# Antibody Fv side chains at the ZapA interface

The Fv covers a largely acidic helical face of the bacterial cell division protein ZapA, together with the neighbouring strands and the loop between them.

ZapA sequence: MNDHEQNLVRVTIYGHEYTVRAVADPDYINEVAAYVDERMRETELNLDGPQSPTRISILAAMSITDELFTEKRKRSSSLEQIEDRAVALSNLVDEVLESSFKD

Starting Fv: VH: QVQLVESGGGVVQPGGSLRLSCAASGFTLSKYSMHWVRQVPGKGLEWVAIIFHVRGSQYYADSVQGRFTISRDNSKKTLFLRMNSLRAEDTAVYYCAKASPPYYPYDYWGQGTLVTVSS VL: DIQMTQSPSTLSASVGDRVTITCRASQGVNKALAWYQQKPGKAPKLLIYKASTLDSGVPSRFSGSGSGTEFTLTITSLQPEDFATYYCQQTLRRFTFGQGTKVEIK

Predicted structure:
């Protein structure tokens, strides 16, 4: 019998509010949300002209993923797996960026 | 309780340099984005620079890009603005401000320090 | 950059008047909009953030409304201490301020 309740954590990312279910640590969820928010703002500052929030979020996710893979390479000798993933992600980004953000 | 105190303002000739300091107390400096804002006496407010808390990334208004540098020393709880190649239009009162996520209002401001650039 | 345009630039009012100041953004900023009050020789003071949330200790005669591109600061019964300059600021991108609205005694 498990009576654990998940907390609903209200976060704001790039001006939009979201509710996230968190089991143990609302402070951690807020820290993650703040990290994503800051990366989106940084990403937007490097772009010319108005951008859709969707495009900004995808570019921010790419930036965060690149940071993650870079840290993994520093700590691991398993570089071929990381390189394979980086190539796959690069192809996905090209497809997303070349498609219309009409949705 | 949060307190911000600017110092280092003064009179300088065009082309000169100054370094402003903002002593912070009552909060952990590295957990908040910190900003510089300036105001020409009798005129409006102009955002100058930000240092983001998570990565320490710095961004500047176009009017100061390449001439000003924002930085912080978390151990001394101090925010800095180094101003090089100063121009007459940089004459202003300079404020430091603390911004609170997620909407980043400036909930605490210093008293301001005057920078006068004149020949 | 997102330009913030306040209107009016100056307004004259008497104690007890209802005062309305508008702020228009050139692009949508959702609710990332703050209002500040500034008196001569003093630092600005935060009044409202998130478009409509009063900061702690701000009198209830102040209110904010709006979302996206159009925002309003209202003072429902102007007091002598409310003669000041008011600024809006968008905080979504590059943190730009409006030009300010000076509220003067009539």
């Amino acid at each position: 019998m498990n009576d654990h309740e998940q907390n609903l954590v209200r976060v704001t990312i790039y001006g939009h509010e979201y509710t996230v279910r968190a089991v143990a640590d609302p402070d951690y969820i807020n820290e993650v949300a703040a990290y994503v928010d800051e990366r989106m703002r940084e990403t937007e500052l490097n772009l010319d002209g108005p951008q859709s929030p969707t495009r900004i979020s995808i570019l921010a996710a790419m930036s965060i993923t690149d940071e993650l893979f870079t840290e993994k390479r520093k700590r691991s000798s398993s570089l071929e797996q990381i390189e394979d993933r980086a190539v796959a992600l690069s192809n996905l980004v090209d497809e997303v960026l070349e498609s219309s953000f009409k949705d | 309780q949060v307190q911000l105190v600017e110092s280092g303002g003064g009179v300088v000739q065009p082309g000169g340099s100054l370094r402003l300091s903002c002593a912070a107390s009552g909060f952990t400096l590295s957990k908040y984005s910190m900003h510089w804002v300036r105001q020409v006496p009798g005129k409006g407010l102009e955002w100058v620079a930000i240092i983001f808390h998570v990565r320490g990334s710095q961004y500047y208004a176009d009017s100061v890009q390449g001439r000003f540098t924002i930085s912080r020393d978390n151990s001394k709880k101090t925010l800095f603005l180094r101003m090089n190649s100063l121009r007459a239009e940089d004459t202003a009162v300079y404020y430091c401000a603390k911004a609170s996520p997620p909407y980043y209002p400036y909930d605490y401001w210093g008293q301001g320090t005057l920078v006068t650039v004149s020949s | 950059d997102i330009q913030m345009t306040q209107s009016p630039s100056t307004l004259s009012a008497s104690v007890g008047d209802r005062v309305t100041i508008t702020c228009r953004a050139s692009q949508g900023v959702n609710k990332a909009l703050a209002w500040y009050q500034q008196k001569p020789g003093k630092a600005p003071k935060l009044l409202i953030y998130k478009a409509s949330t009063l900061d702690s200790g701000v009198p209830s005669r102040f209110s904010g409304s709006g979302s996206g591109t159009e925002f309003t600061l209202t003072i429902t019964s102007l007091q002598p201490e409310d003669f000041a300059t008011y600024y809006c600021q968008q905080t979504l991108r590059r943190f730009t301020f409006g030009q300010g609205t000076k509220v003067e005694i009539k």

All structures and binding effects here are computed, not measured. Numbering is sequential along each chain, with no antibody scheme. Binder residues are marked VH or VL, and unmarked residues belong to ZapA.

At the start, CDR-H2 lies along the helix around Glu38 and Glu42, CDR-H3 spans Thr12, Asp37 and Arg41, and CDR-L3 meets Tyr14, Arg41, Glu44 and Leu45. Each mutant is built on and compared with the incumbent, the best design so far.

## CDR-H2 along the helix

VH F52W is predicted to disfavor binding. VH Phe52 rests against Glu38, Arg41, Glu42 and Leu45, whereas the tryptophan mutant has no reliable pose. The indole may be too bulky for this spot, and phenylalanine stays.

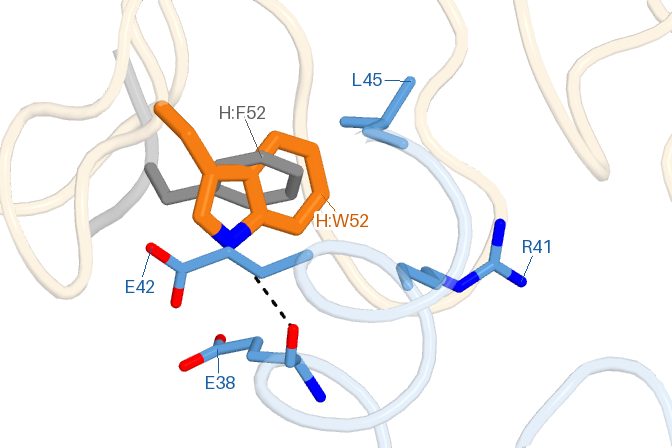
VH F52W beside Glu38, Arg41, Glu42 and Leu45, with the old side chain gray, the new one orange and ZapA residues blue. These views use one predicted model apiece and draw its polar contacts as dashes; only those that persist from model to model count as bonds in the text.

For VH F52L + VH Y59N, the predicted outcome is about the same affinity. VH Leu52 reaches only Glu38 and Glu42, while VH Asn59 keeps Leu45 but gives up the tyrosine's contact with Glu42 and hydrogen bond to Asn46. Added contacts from VH Arg55 to Glu42 and from VL Asn30 to Gly15 may compensate. Neither change is kept.

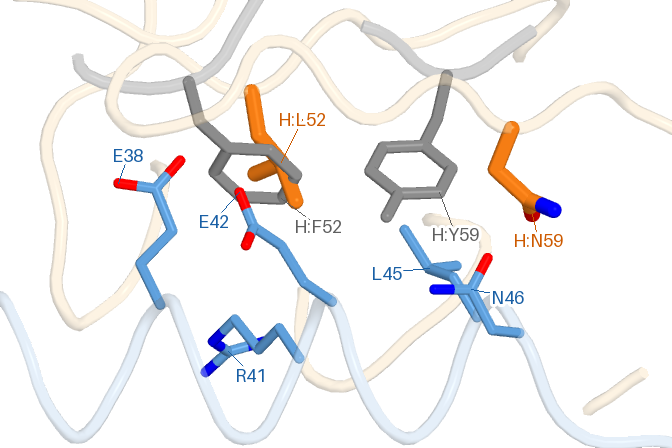
VH F52L + VH Y59N with Glu38, Arg41, Glu42, Leu45 and Asn46.

## The CDR3 loops around Arg41

VH Y103R + VH Y104R appears strongly unfavorable to modelled binding. In the incumbent, VH Tyr103 lies on Thr12, and VH Tyr104 hydrogen-bonds to Asp37 while leaning on Arg41. The mutant cannot be placed with confidence. Losing the rings and bringing positive charge near Arg41 could both contribute, and the tyrosines remain.

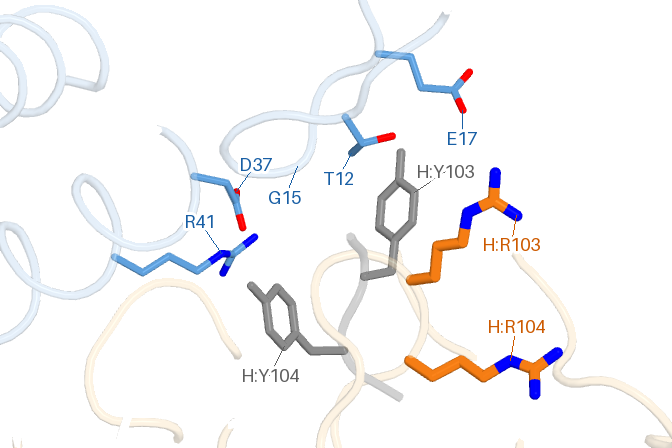
VH Y103R + VH Y104R with Thr12, Gly15, Glu17, Asp37 and Arg41.

With VH P102K + VL R93N, binding is expected to increase over the incumbent. VH Lys102 keeps the proline's contact with Thr12 but loses its backbone hydrogen bond to Arg41. VL Asn93 replaces a salt bridge to Glu44 with a hydrogen bond and also touches Leu45, so a short amide may fit this end of the helix more snugly. Elsewhere, VH Tyr103 gains Gly15 and Glu17, and VL Asn30 hydrogen-bonds to His16. The credit cannot be divided, and both changes enter the incumbent.

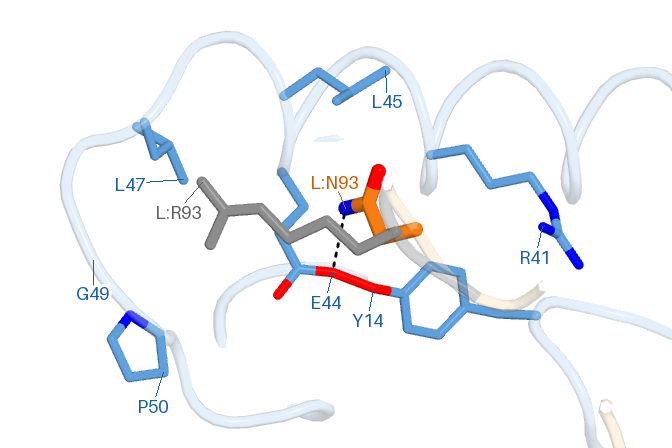
VL R93N among ZapA residues including Tyr14, Arg41, Glu44 and Leu45.

VL T91Y behaves as a weaker binder in the prediction. Either residue bonds to Arg41 through its backbone, so the ring adds no contact. Meanwhile VH Lys102 loses Thr12 and VH Tyr103 loses Gly15, suggesting that the extra bulk nudges CDR-H3 aside. Threonine is retained.

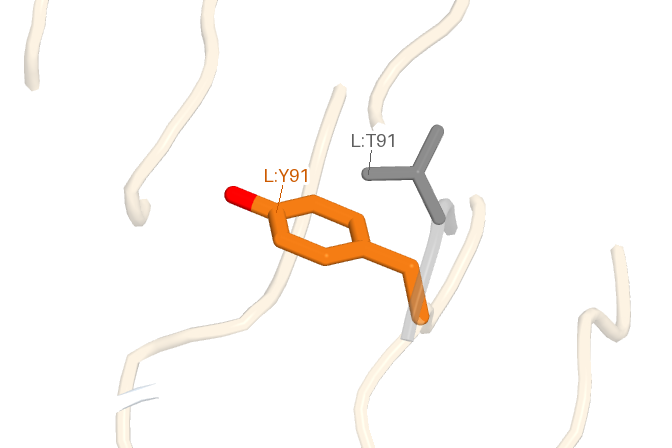
VL T91Y, with no ZapA residue near enough to be drawn.

## The helix from Glu31 to Leu45

VH R55E + VH S57Q is predicted to disfavor binding strongly. VH Arg55 forms a salt bridge with Glu42, despite lying against the like-charged Arg39, and VH Ser57 hydrogen-bonds to the same glutamate. No dependable pose emerges for the mutant, which is dropped. An acid could repel Glu42, and glutamine may be too long to reproduce the serine's bond.

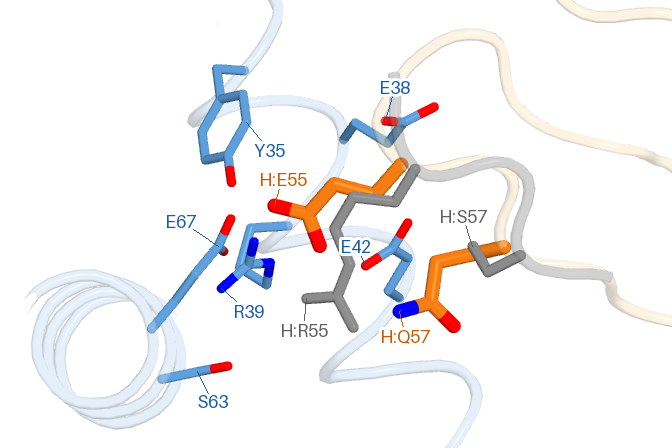
VH R55E + VH S57Q laid onto the incumbent's pose, near Tyr35, Glu38, Arg39 and Glu42.

For VL R94W, the predicted outcome is a large loss of affinity. VL Arg94 lies against Leu45, and although tryptophan might seem a natural partner for leucine, the mutant's placement is uncertain. A broad, rigid ring may not fit where a flexible chain does. Arginine stays.

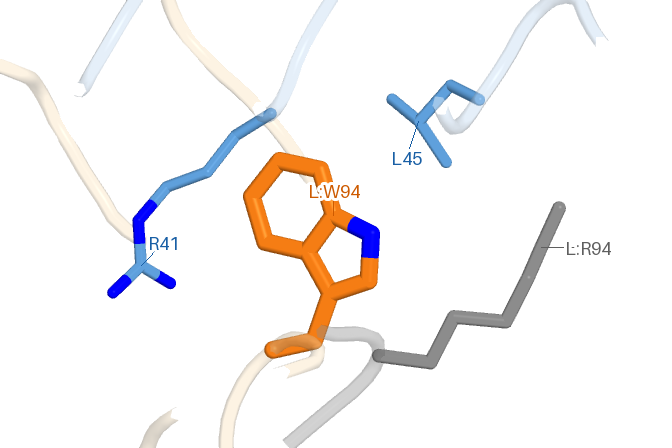
VL R94W with Arg41 and Leu45.

Placed in the incumbent, VH V54Y seems favorable to computed binding. Valine touches Tyr35 and Glu38 and bonds to Glu38 through its backbone. Tyrosine preserves all of this and extends to Glu31 and Ala34, while the backbone of VH Lys102 picks up a hydrogen bond to Arg41. Covering another turn of helix probably explains the gain, and the change is carried forward.

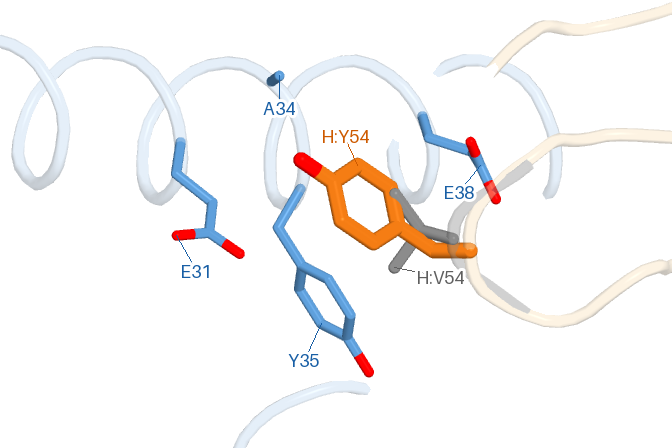
VH V54Y with Glu31, Ala34, Tyr35 and Glu38.

Once VH F52Y + VL A32T is introduced, binding is expected to rise. VH Tyr52 holds Glu38, Arg41 and Glu42 but lets go of Leu45, and VL Thr32 grazes Gly15 and Arg41 where alanine has no lasting contact. VL Asn93 now lies against Arg41 and bonds to its backbone, and VL Arg94 gains a salt bridge with Glu44. This closer fit of CDR-L3 may outweigh the loss of the VH Lys102 bond to Arg41 and the VH Tyr103 contact with Gly15. Both changes join the incumbent, their separate effects unknown.

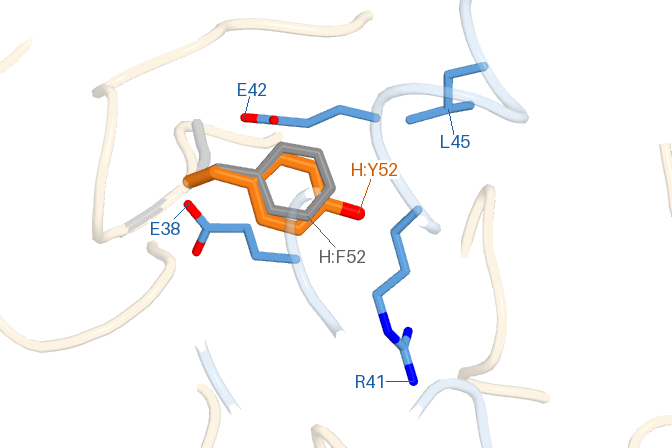
VH F52Y with Glu38, Arg41, Glu42 and Leu45.

## Charges near Asp37, Glu42 and Glu44

VH Y104R is modelled as a poorer binder. The tyrosine's hydrogen bond to Asp37 and contact with Arg41 disappear, and arginine finds no stable partner, perhaps because Arg41 repels it. VH Tyr103 trades Glu17 for the backbone of Tyr14 and Gly15, and VH Lys102 leaves Thr12. A nearby acid is apparently not enough to make arginine useful, and the incumbent stands.

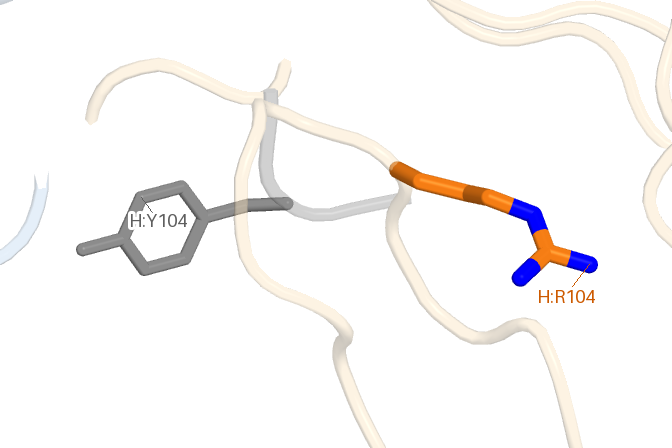
VH Y104R with the old binder laid onto the new pose and no ZapA residue close enough to draw.

VH Y52E + VH R55Q strongly disfavors binding in the prediction. The ring against the helix and the salt bridge to Glu42 are both gone, and the Fv adopts a different pose, with VH Glu52 hydrogen-bonded to His16 and VH Gln55 to ZapA Thr54. A carboxylate between Glu38 and Glu42 would plausibly be repelled in the original arrangement. The pair is discarded.

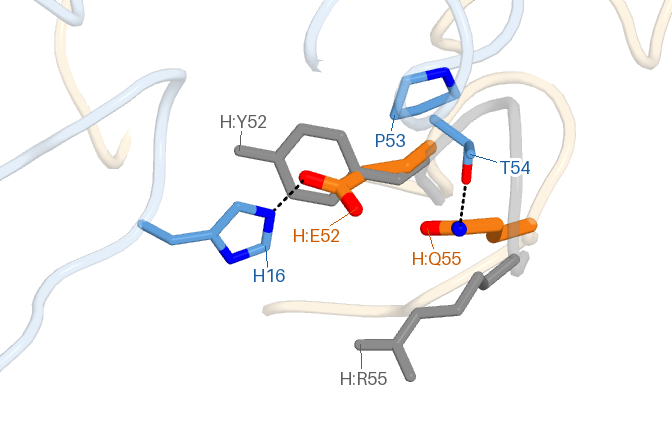
VH Y52E + VH R55Q with ZapA His16, Pro53 and Thr54, the old binder laid onto the new pose.

For VH R55E + VL R94L, the prediction is a steep drop in affinity. The changes remove the arginines that pair with Glu42 and Glu44, and no trustworthy pose results. Glutamate might have suited Arg39, and leucine Leu45, but matching the helix's acids seems to matter more. Both arginines remain.

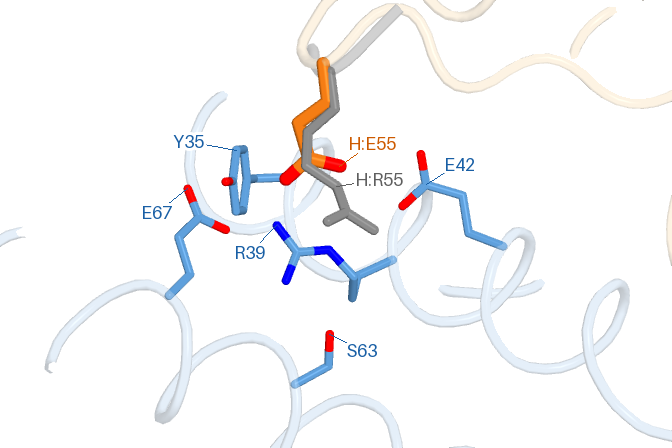
VH R55E laid onto the incumbent's pose, with Tyr35, Arg39, Glu42, Ser63 and Glu67.

## VL at the Tyr14–Gly15 loop

VL N30E + VL R94V looks highly unfavorable to predicted binding. VL Glu30 keeps the asparagine's contacts with Gly15 and His16 and adds a hydrogen bond to His16. VL Val94, however, only brushes Leu45 and cannot pair with Glu44. VH Tyr52 also loses Arg41, VH Tyr103 no longer rests on Glu17, and VL Asn93 loses its bond to the Arg41 backbone. The contacts point toward the valine without isolating it, and neither change is adopted.

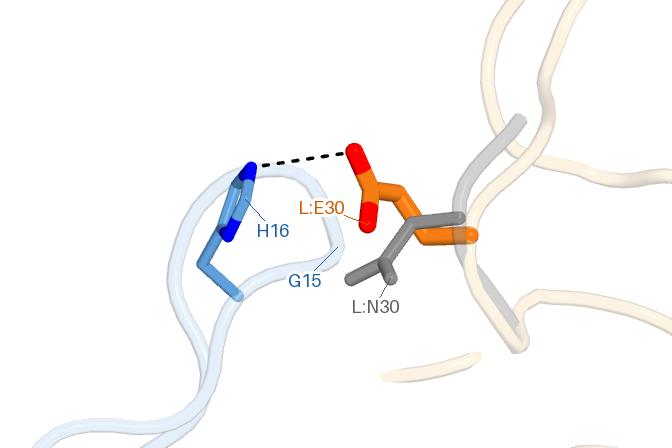
VL N30E with Gly15 and His16.

With VH Y59W + VL L92Y, binding is expected to fall far below the incumbent's. VH Trp59 retains Leu45 but loses Glu42 and Asn46, including the hydrogen bond to the latter. VL Tyr92 keeps the leucine's contacts with Tyr14 and Arg41, reaches Gly15 and bonds to His16, yet its neighbour VL Asn93 comes away from Arg41 and Leu45. The larger rings may displace more useful contacts than they create, and the pair is set aside.

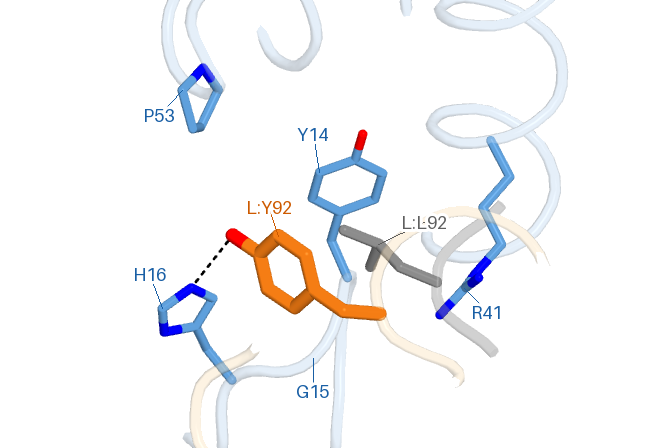
VL L92Y with Tyr14, Gly15, His16, Arg41 and Pro53.

VL N30T is modelled as roughly equivalent to the incumbent. Threonine sits against Gly15 and His16 as asparagine does and adds a hydrogen bond to the Gly15 backbone. That bond may merely replace one to water. Asparagine is kept.

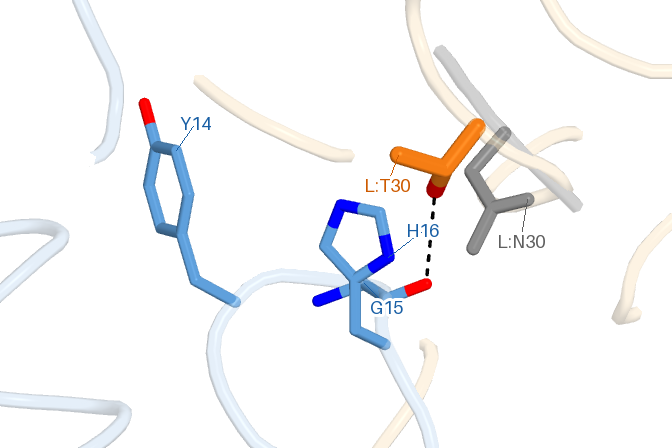
VL N30T with Tyr14, Gly15 and His16.

VL L92D is computed to disfavor binding. Leucine lies on Tyr14 and bonds to Arg41 through its backbone, whereas aspartate only skims Thr12 and Arg41. The pose shifts: VH His53 loses its bond to Glu38 and VH Tyr54 its bond to Glu31 and contact with Ala34, while new VH contacts form with Tyr35, Glu38 and Arg39. A short, charged side chain is probably a poor partner for the Tyr14 ring, and leucine stays.

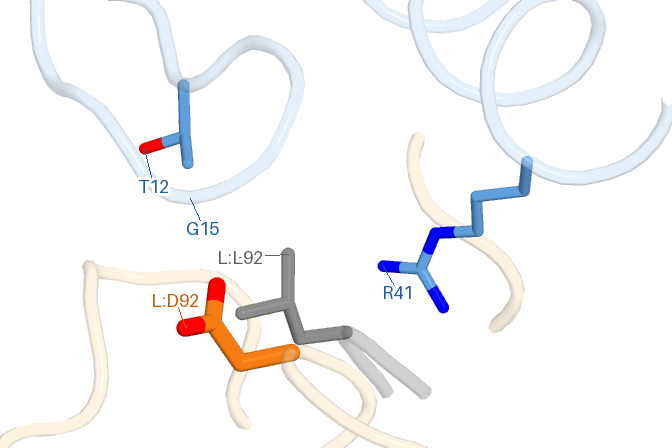
VL L92D with Thr12, Gly15 and Arg41, the old binder laid onto the new pose.

## VH at Glu42 and Thr12

For VH R55S + VH K102D, the predicted outcome is much lower affinity. VH Ser55 hydrogen-bonds to Glu42 in place of the salt bridge, and its backbone bonds to Glu38. VH Asp102 still touches Thr12, but VH Tyr104 loses its bond to Asp37. Making the Fv more negative against an acidic surface is a likely cause, though neither change is tested alone. The incumbent is unchanged.

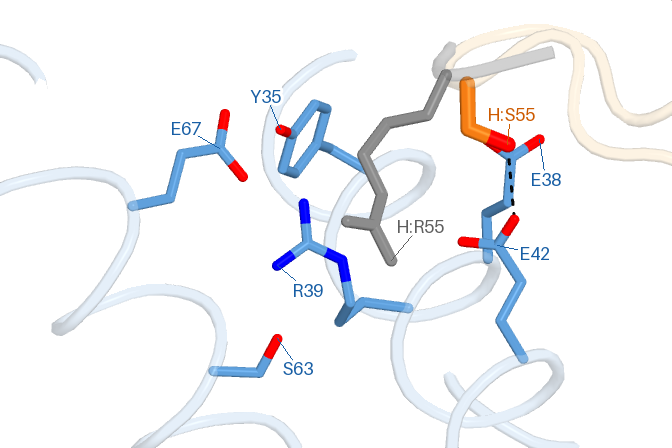
VH R55S among ZapA residues including Tyr35, Glu38, Arg39 and Glu42.

## The whole interface

The best design carries VH F52Y + VH V54Y + VH P102K + VL A32T + VL R93N. It is predicted to bind far better than the starting Fv, with a confidently modelled interface.

Final Fv: VH: QVQLVESGGGVVQPGGSLRLSCAASGFTLSKYSMHWVRQVPGKGLEWVAIIYHYRGSQYYADSVQGRFTISRDNSKKTLFLRMNSLRAEDTAVYYCAKASPKYYPYDYWGQGTLVTVSS VL: DIQMTQSPSTLSASVGDRVTITCRASQGVNKTLAWYQQKPGKAPKLLIYKASTLDSGVPSRFSGSGSGTEFTLTITSLQPEDFATYYCQQTLNRFTFGQGTKVEIK

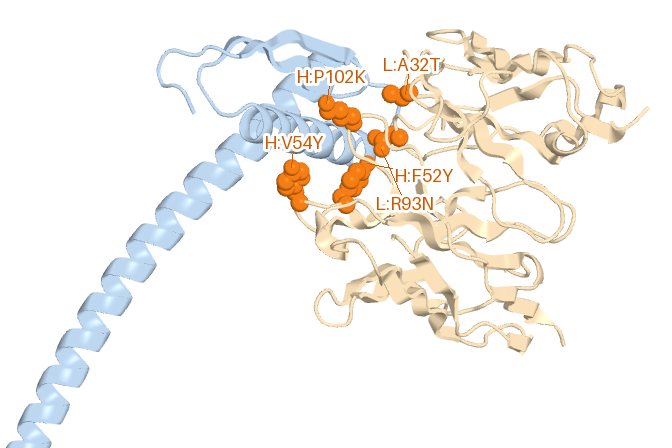
The final complex, with ZapA pale blue, the Fv pale orange and the side chains that differ from the start as orange spheres.

Along the helix, the predictions favor tyrosines: at VH 54 to reach Glu31 and Ala34, at VH 104 to join Asp37 and Arg41, and, on evidence from paired changes, at VH 52 and VH 59. They favor arginines at VH 55 and VL 94 opposite Glu42 and Glu44, supported by small hydrogen-bonding side chains at VH 57 and VL 93. Every mutant that replaces either arginine is predicted to bind far worse, although VH Arg55 is never changed alone.

Toward the strands, the favored design has leucine at VL 92 against Tyr14, VH Lys102 and VH Tyr103 over Thr12, and VL Lys50 paired with Glu17. Asparagine and threonine serve about equally at VL 30.

The predictions argue against tryptophan at VH 52 or VL 94, tyrosine at VL 91, arginine at VH 104 and aspartate at VL 92. Paired changes also caution against acids at VH 52, VH 55 and VH 102, and against enlarging VH 59 and VL 92 together.